The starting design is a 123-residue nanobody against zebrafish WD repeat domain-containing protein 83 (wdr83), resting on a patch made mostly of target loops.

Target sequence: MAFPQPRPQAPQLPQHLWRTVDCQQGAVRAVRFNADGNYLLTCGSDKSLKLWSVSRGTLLKTYSGHGYEVLDADGSYDNSQLCSCSSDKTVILWDVASGQVTRKLRGHAGKVNCVQFNEEATVMLSGSIDGTVRCWDTRSRRMEPIQILDESQDGISSLKVSEHELLTGSVDGRVRRYDLRMGQLQVDYIGSPITCVCFSRDGQCTLSSSLDSTVRLLDKSTGEMLGEYSGHVNKGYKLDCCLTDKDTHVLSCSEDGHVYYWDLVEGSLTLKLPVGKAVVQSLSFHPTEPRLLTSMEGRVQVWGAEPEDAAENES

Starting nanobody: QVQLVETGGGLVQPGGSLRLSCTASGFTFSTYWMNWVRQAPGKGLEWLSGISSGGSYTSYADSVKGRFTISRDNAKNTLYLQMNSLQPDDTAVYFCARSEWYGDSHLGYFDYWGQGTQVTVSS

The predicted pose of the binder on its target:
Amino acid sequence: MAFPQPRPQAPQLPQHLWRTVDCQQGAVRAVRFNADGNYLLTCGSDKSLKLWSVSRGTLLKTYSGHGYEVLDADGSYDNSQLCSCSSDKTVILWDVASGQVTRKLRGHAGKVNCVQFNEEATVMLSGSIDGTVRCWDTRSRRMEPIQILDESQDGISSLKVSEHELLTGSVDGRVRRYDLRMGQLQVDYIGSPITCVCFSRDGQCTLSSSLDSTVRLLDKSTGEMLGEYSGHVNKGYKLDCCLTDKDTHVLSCSEDGHVYYWDLVEGSLTLKLPVGKAVVQSLSFHPTEPRLLTSMEGRVQVWGAEPEDAAENES
Amino acid sequence: QVQLVETGGGLVQPGGSLRLSCTASGFTFSTYWMNWVRQAPGKGLEWLSGISSGGSYTSYADSVKGRFTISRDNAKNTLYLQMNSLQPDDTAVYFCARSEWYGDSHLGYFDYWGQGTQVTVSS
Repeated sequence: MAFPQPRPQAPQLPQHLWRTVDCQQGAVRAVRFNADGNYLLTCGSDKSLKLWSVSRGTLLKTYSGHGYEVLDADGSYDNSQLCSCSSDKTVILWDVASGQVTRKLRGHAGKVNCVQFNEEATVMLSGSIDGTVRCWDTRSRRMEPIQILDESQDGISSLKVSEHELLTGSVDGRVRRYDLRMGQLQVDYIGSPITCVCFSRDGQCTLSSSLDSTVRLLDKSTGEMLGEYSGHVNKGYKLDCCLTDKDTHVLSCSEDGHVYYWDLVEGSLTLKLPVGKAVVQSLSFHPTEPRLLTSMEGRVQVWGAEPEDAAENES
Repeated sequence: QVQLVETGGGLVQPGGSLRLSCTASGFTFSTYWMNWVRQAPGKGLEWLSGISSGGSYTSYADSVKGRFTISRDNAKNTLYLQMNSLQPDDTAVYFCARSEWYGDSHLGYFDYWGQGTQVTVSS
């Protein structure tokens, strides 16, 4: 097993503020790039989901239909559909162009913390404080889940899908990786409530953040801990973590108003990015470029690797 | 609607033990974090302990760590606080409170509170 190798040249890290968007959605609980990185989604405590152009910073569409806060969202690979989840215990599938609700899916017994399409957008996966992950067929008129995963002893806080694998994080302190084709499950015990999980870009590692204010990098196949990153504050919020576009650095939100960057291999703090004076609740890293989204209260900020005037192409 | 009712308070001698209960109704108890908070006479609110919705994670204020144990029975919609080695400065009104997410000894946002139960520790 191996760490992703750092590039020989200096890494490009998004540390320059390009844009601030006042979303008018109350607190923004989650911010997400779409699959190609040209659009972003904002999940509002005012019950709205909004779609924005990243390059122009302009609102494209508002999606209304949830009865309570929107907690997470995802866009399909072809930009035709959105999914979202809410404290109203539902998952909604939206048609992007019309803004219409295609499906409003019930069944979770508590708030739904996370949602994502699979790669082909044939399935939505949702995770809830009720401790279940539910799989929903996007093409079927059936309103029942096609599968329910109930191994977790406490709430589900985060999930990510990559190819045929599902990665989940639970308040029970465990990261679970399901092979959805083979029906196999691997469990890695972290020991503190998990707030966010993700895969490395090369698919060899998993990353998890937890309420002990620690982010951990594990070898996917063996469960061996390869890195441990701390110094930030994560004690009472579902905060996001991620890896950079080239797997050179680990990022985490923090309750102290910063985004922390650590060198993946050395584990040393590289940058403590000041976002503001409140909890930085969500972040999203661009799929292929050194671009970062952050949310803090009702504002979303777009960060780039070069000063603002370098963002000359707005198309 | 949402109701939280504490029971089990009373008078106890120093060094004694007491078990508080909080019965919940009007919501799906098993999908919320629960907390115990106390208020001593003439003092502000002091968070004591929290427990996750499934019961797998608990946290405690330093003032009660090792002496108090939080637990829950989701089948009975009931939250518990086992209090051992009680001292006169544990005298307070004890409240149970519901929250969305709470993993630390510091202030969380509690959206519903019980009426409280009096605990008095004296000779």

Residues are numbered sequentially, without an antibody scheme. In the nanobody's second binding loop, CDR2, residues 52 to 56 all hydrogen-bond to target Asp154, while Tyr57 leans on target Pro193. CDR1 contributes Thr31 and Trp33, and CDR3 places Trp101 against target Val171.

All structures and outcomes here are computed predictions, not measurements. Each mutant is built from and compared with the parent, the best design so far.

## Positions 31 and 100

Nanobody Thr31 rests on target Ala109, Gly110 and Asp130, while Glu100 grazes target Lys111 and Ile129. Is glutamate in place of Thr31, with glycine in place of Glu100, an improvement?

Result: No, it is predicted to be a large step backward. Glu31 forms a salt bridge with target Lys89 and touches Ile129 but leaves threonine's partners, and Gly100 makes no lasting contact. Target Asp130 may repel the new acid, or glycine may loosen CDR3.

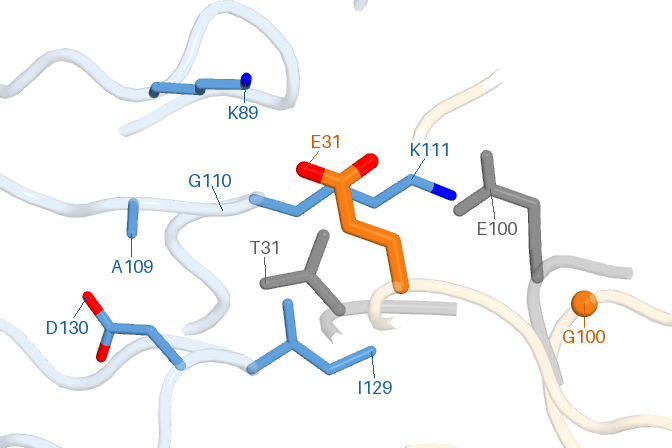
Glu31 and Gly100 with target Lys89, Lys111 and Asp130; old side chains are gray, new ones orange and target residues blue. Throughout, dashed lines are the polar contacts of just the one model drawn; only those that persist from model to model count as bonds in the text.

## Positions 56 and 103

Nanobody Ser56 contacts target Asp154 and Asp172, and Gly103 brushes target Gly236. Do threonine in place of Ser56 and tryptophan in place of Gly103 strengthen or weaken binding?

Result: Neither; predicted binding stays about the same. Thr56 keeps serine's contacts and adds target Gln153. Trp103 only skims target Lys235 and Gly236, probably burying little surface.

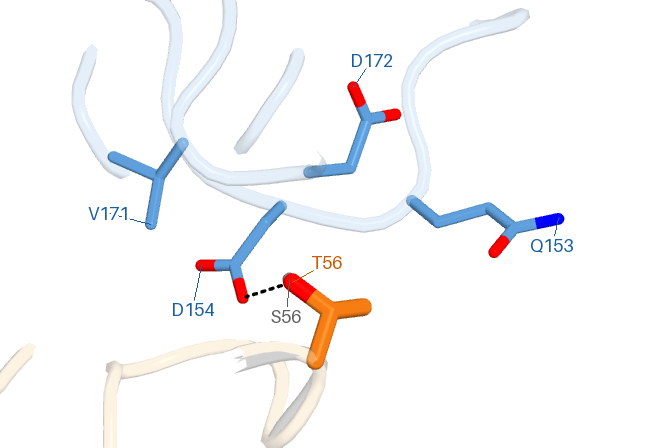
Threonine in place of Ser56, with target Gln153 and Asp154.

## Position 33

Nanobody Trp33 lies against target Val171. With alanine in place of Trp33, does the mutant retain, exceed or fall short of the parent's binding?

Result: It retains the predicted binding. Ala33 no longer reaches the target, suggesting that the large ring contributes little here.

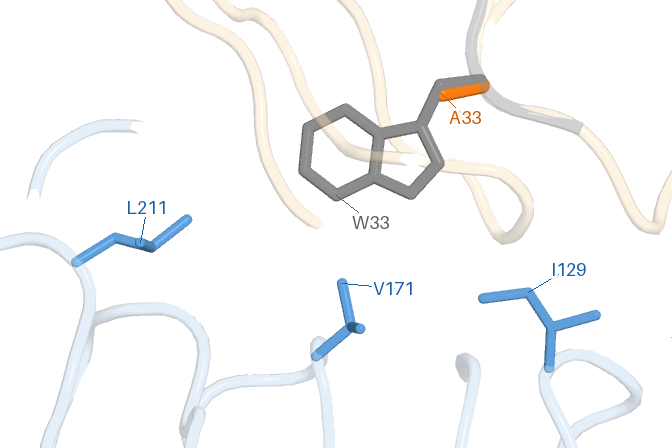
Alanine in place of Trp33, with target Val171.

## Positions 102 and 103

Nanobody Tyr102 has no regular partner, and Gly103 brushes target Gly236. Would binding suffer with glutamate in place of Tyr102 and tryptophan in place of Gly103?

Result: No, it is expected to hold steady. Glu102 grazes target Gly236, and Trp103 settles against target Pro193, Leu211 and Gly236. The contacts don't explain why this extra packing brings no benefit.

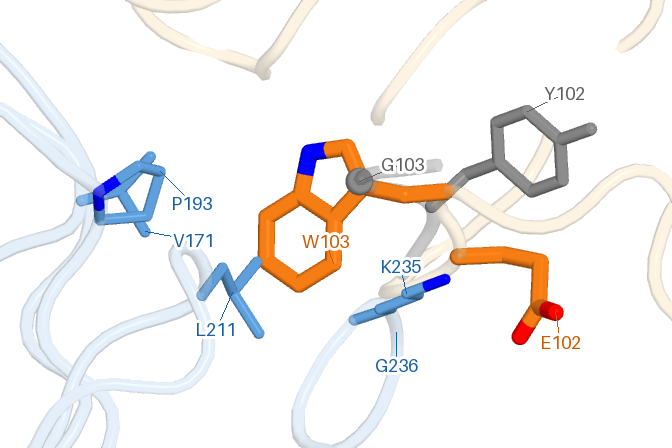
Glu102 and Trp103 with target Pro193, Leu211 and Gly236.

## Position 57

Nanobody Tyr57 leans on target Pro193. Is a mutant with tryptophan in place of Tyr57 likely to gain or lose affinity?

Result: Likely neither; modelled affinity holds. Trp57 meets the same proline, which apparently accepts either aromatic face.

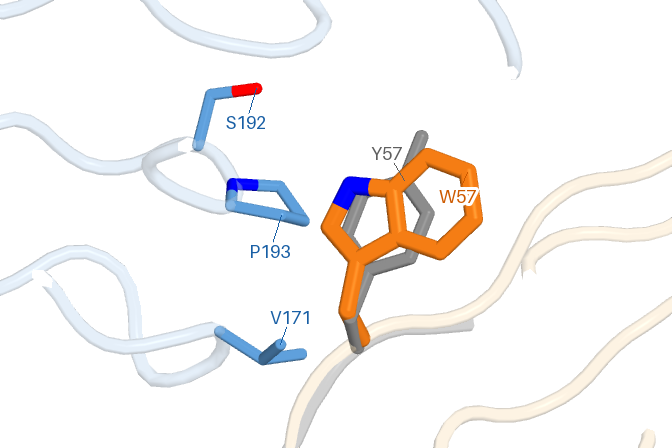
Tryptophan in place of Tyr57, with target Pro193.

## Positions 101, 104 and 105

Nanobody Trp101 touches target Val171, while Asp104 and Ser105 lack stable contacts. Should you prioritize a mutant with aspartate in place of Trp101, glutamate in place of Asp104 and leucine in place of Ser105?

Result: Yes; predicted binding rises, and this becomes the parent. Asp101 forms a salt bridge with target Lys111, Glu104 stays free, and Leu105 skims target Lys235 and Gly236. Nanobody Tyr102 also comes to rest on target Leu211. Charge pairing plausibly helps, though no substitution is tested alone.

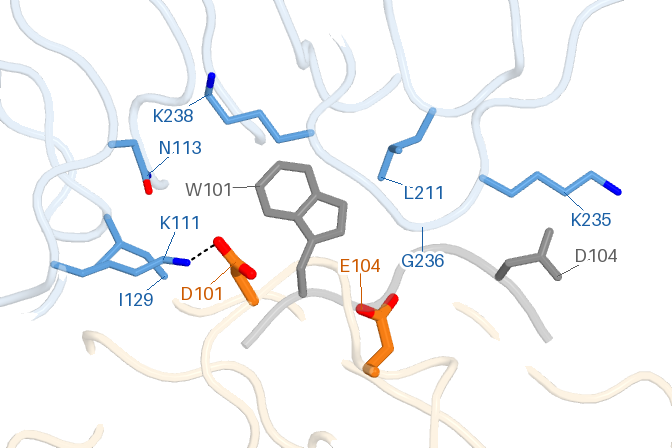
Asp101 and Glu104 with target Lys111 and Lys235.

## Positions 102, 103 and 106

Nanobody Tyr102 now sits among target Val171, Thr195, Leu211, Tyr237 and Lys238. Gly103 brushes target Gly236, and His106 hydrogen-bonds to target Tyr237. Is a mutant with glutamate in place of Tyr102, tryptophan in place of Gly103 and proline in place of His106 an improvement?

Result: Yes, a slight predicted improvement, making it the new parent. Trp103 takes over tyrosine's patch, adds target Ser157 and bonds backbone to backbone with target Tyr237. Glu102 pairs with target Lys111, Glu104 bonds to the backbone of target Gly236, and Pro106 has no partner.

The same substitutions at 102 and 103 are neutral in the starting design, so their value may depend on the surrounding loop, including the stiffer proline.

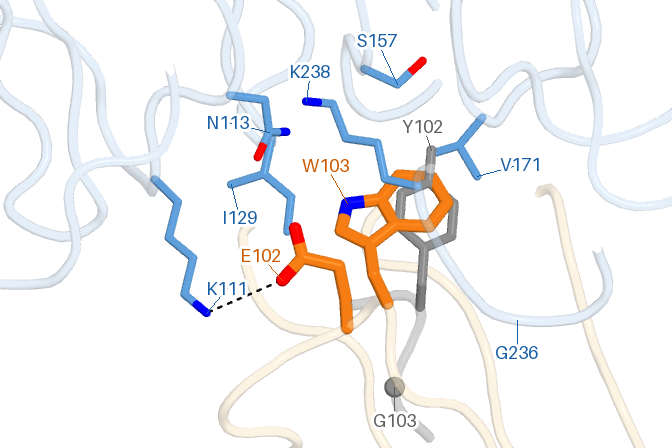
Glu102 and Trp103 with target Lys111, Ser157 and Val171.

## Positions 100 and 107

The backbone of nanobody Glu100 hydrogen-bonds to target Lys111, while Leu107 is unengaged. Do proline in place of Glu100 and phenylalanine in place of Leu107 strengthen or weaken binding?

Result: Neither; computed binding barely moves. Neither new residue holds a contact. Nanobody Asp101 regains its salt bridge with target Lys111, perhaps offsetting Trp103's loss of target Ser157 and Val171.

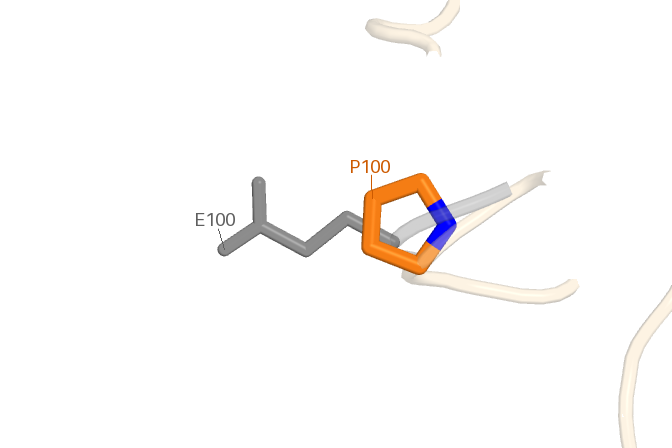
Proline in place of Glu100, with no target residue close enough to draw.

## Positions 30, 56 and 106

Nanobody Ser30 and Pro106 lack partners, while Ser56 bonds to target Asp154 and now also the Val171 backbone. With arginine in place of Ser30, threonine in place of Ser56 and tyrosine in place of Pro106, does binding match, exceed or fall short of the parent's?

Result: It is predicted to match. Arg30 grazes target Ala109 and Asp130, and Tyr106 meets target Lys235 and Gly236 and bonds to Glu255. Hydrogen bonds lost to target Val171 and Lys111 may cancel these gains.

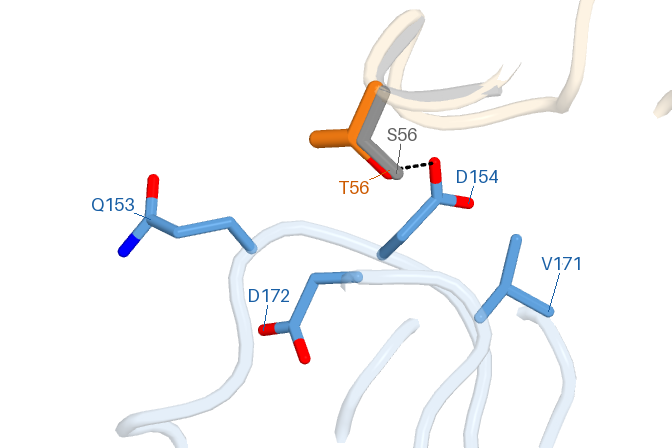
Threonine in place of Ser56, with target Asp154 and Val171.

## Position 31

Nanobody Thr31 still rests on target Ala109, Gly110 and Asp130. Would binding suffer with isoleucine in place of Thr31?

Result: Yes, predicted binding suffers slightly. Ile31 loses target Gly110, and CDR2 loses contacts with target Ile129 and Val171. The larger, nonpolar side chain may nudge the neighboring loop out of position.

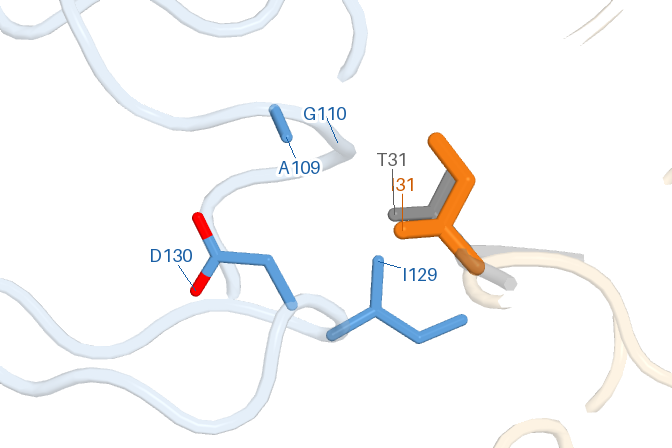
Isoleucine in place of Thr31, with target Ala109, Gly110 and Asp130.

## Position 56

Nanobody Ser56 contacts target Asp154, Val171 and Asp172. Is threonine in place of Ser56, on its own, likely to raise or lower affinity?

Result: Likely neither; predicted affinity holds. Thr56 trades the bond to target Val171 for contact with Gln153. Its hydroxyl, shared with serine, probably preserves the grip on target Asp154.

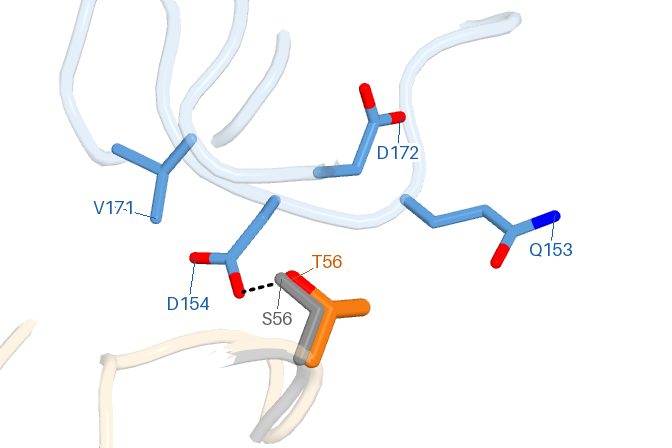
Threonine in place of Ser56, with target Gln153, Asp154 and Val171.

## Positions 56 and 99

Nanobody Ser56 helps hold target Asp154, whereas Ser99 has no partner. Does threonine in place of Ser56, with leucine in place of Ser99, deserve priority?

Result: Not particularly; modelled binding is essentially unchanged. Thr56 behaves as before, and Leu99 stays out of contact, so it presumably has little to add.

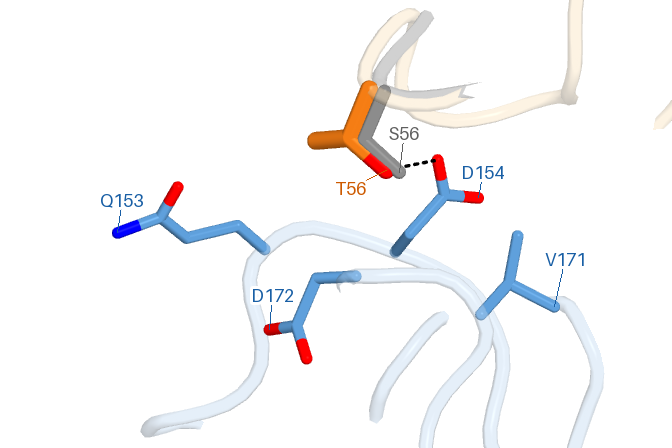
Threonine in place of Ser56, with target Asp154 and Asp172.

## Positions 56, 59 and 107

Nanobody Ser56 bonds to target Asp154, while Ser59 and Leu107 are unengaged. Is threonine in place of Ser56, with tyrosines in place of Ser59 and Leu107, an improvement?

Result: Yes, a predicted improvement, and it becomes the parent. Neither tyrosine makes lasting contact, but nanobody Leu105 now lies against target Gly236 and bonds to its backbone. Since Thr56 alone is neutral, one or both tyrosines may help indirectly; the contacts don't show how.

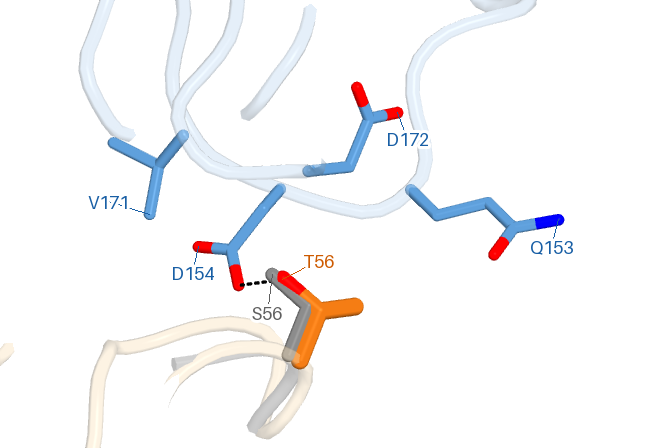
Threonine in place of Ser56, with target Gln153, Asp154 and Asp172.

## Position 100

Nanobody Glu100 bonds to target Lys111 through its backbone. Does proline in place of Glu100 strengthen or weaken binding?

Result: Neither; predicted binding stays level. Pro100 keeps that bond, suggesting the acidic side chain is dispensable.

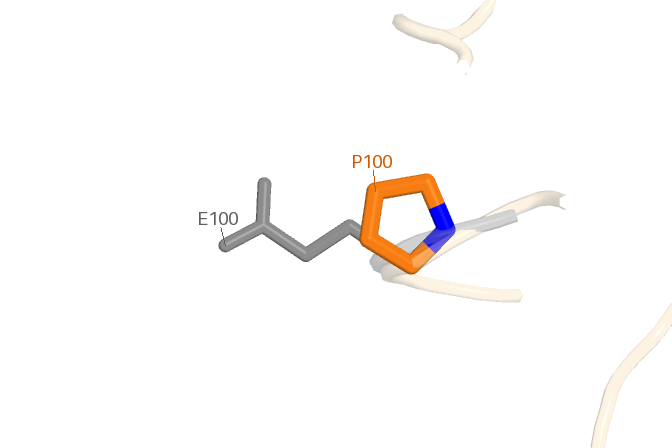
Proline in place of Glu100, with no target residue near enough to show.

## Position 105

Nanobody Leu105 lies against target Gly236, their backbones hydrogen-bonded. With methionine in place of Leu105, does the mutant retain, exceed or fall short of the parent's binding?

Result: It is predicted to retain it. Met105 keeps both contacts, as might be expected of a similarly sized nonpolar residue. A new salt bridge from nanobody Glu104 to target Arg29 brings no evident gain.

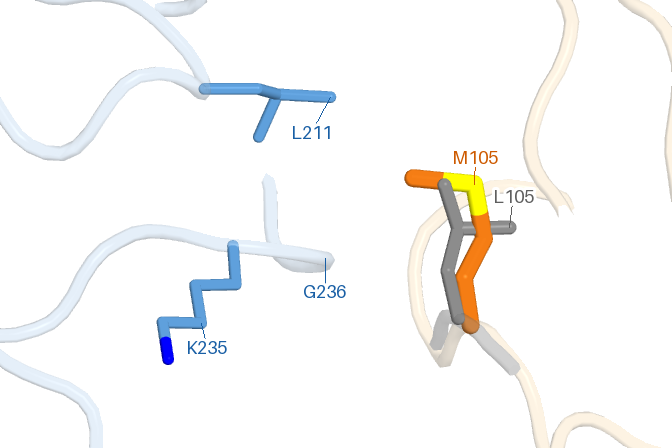
Methionine in place of Leu105, with target Gly236.

## What the target wants

The best design overall is the mutant that adds Thr56, Tyr59 and Tyr107 to the inherited Asp101, Glu102, Trp103, Glu104, Leu105 and Pro106. It is predicted to bind far better than the start, with a confidently modelled interface.

Final nanobody: QVQLVETGGGLVQPGGSLRLSCTASGFTFSTYWMNWVRQAPGKGLEWLSGISSGGTYTYYADSVKGRFTISRDNAKNTLYLQMNSLQPDDTAVYFCARSEDEWELPYGYFDYWGQGTQVTVSS

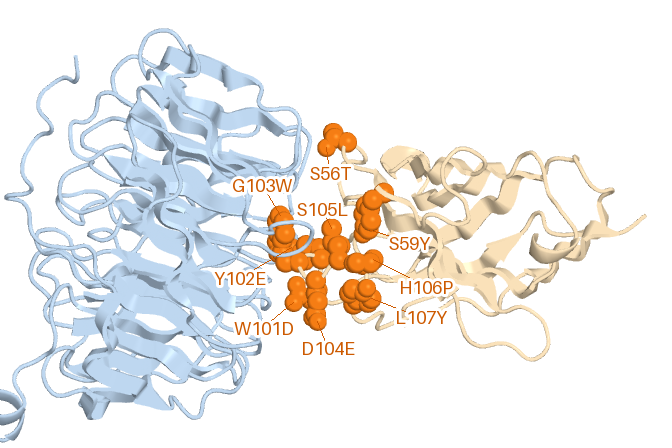
The final complex, with the target pale blue, the nanobody pale orange and substituted side chains as orange spheres.

The predictions favor keeping CDR2's hydrogen bonds around target Asp154, with serine or threonine at nanobody position 56 and an aromatic ring at 57 against target Pro193. In CDR3, they favor acids at 101 and 102, which finally pair with target Arg29 and Lys111, and tryptophan at 103 among target Val171, Leu211 and Tyr237. Nanobody residues 104 and 105 hold target Gly236 through their backbones, with leucine or methionine serving at 105.

The predictions also favor a small, polar threonine at nanobody position 31. Avoid isoleucine there, and especially glutamate combined with glycine at 100.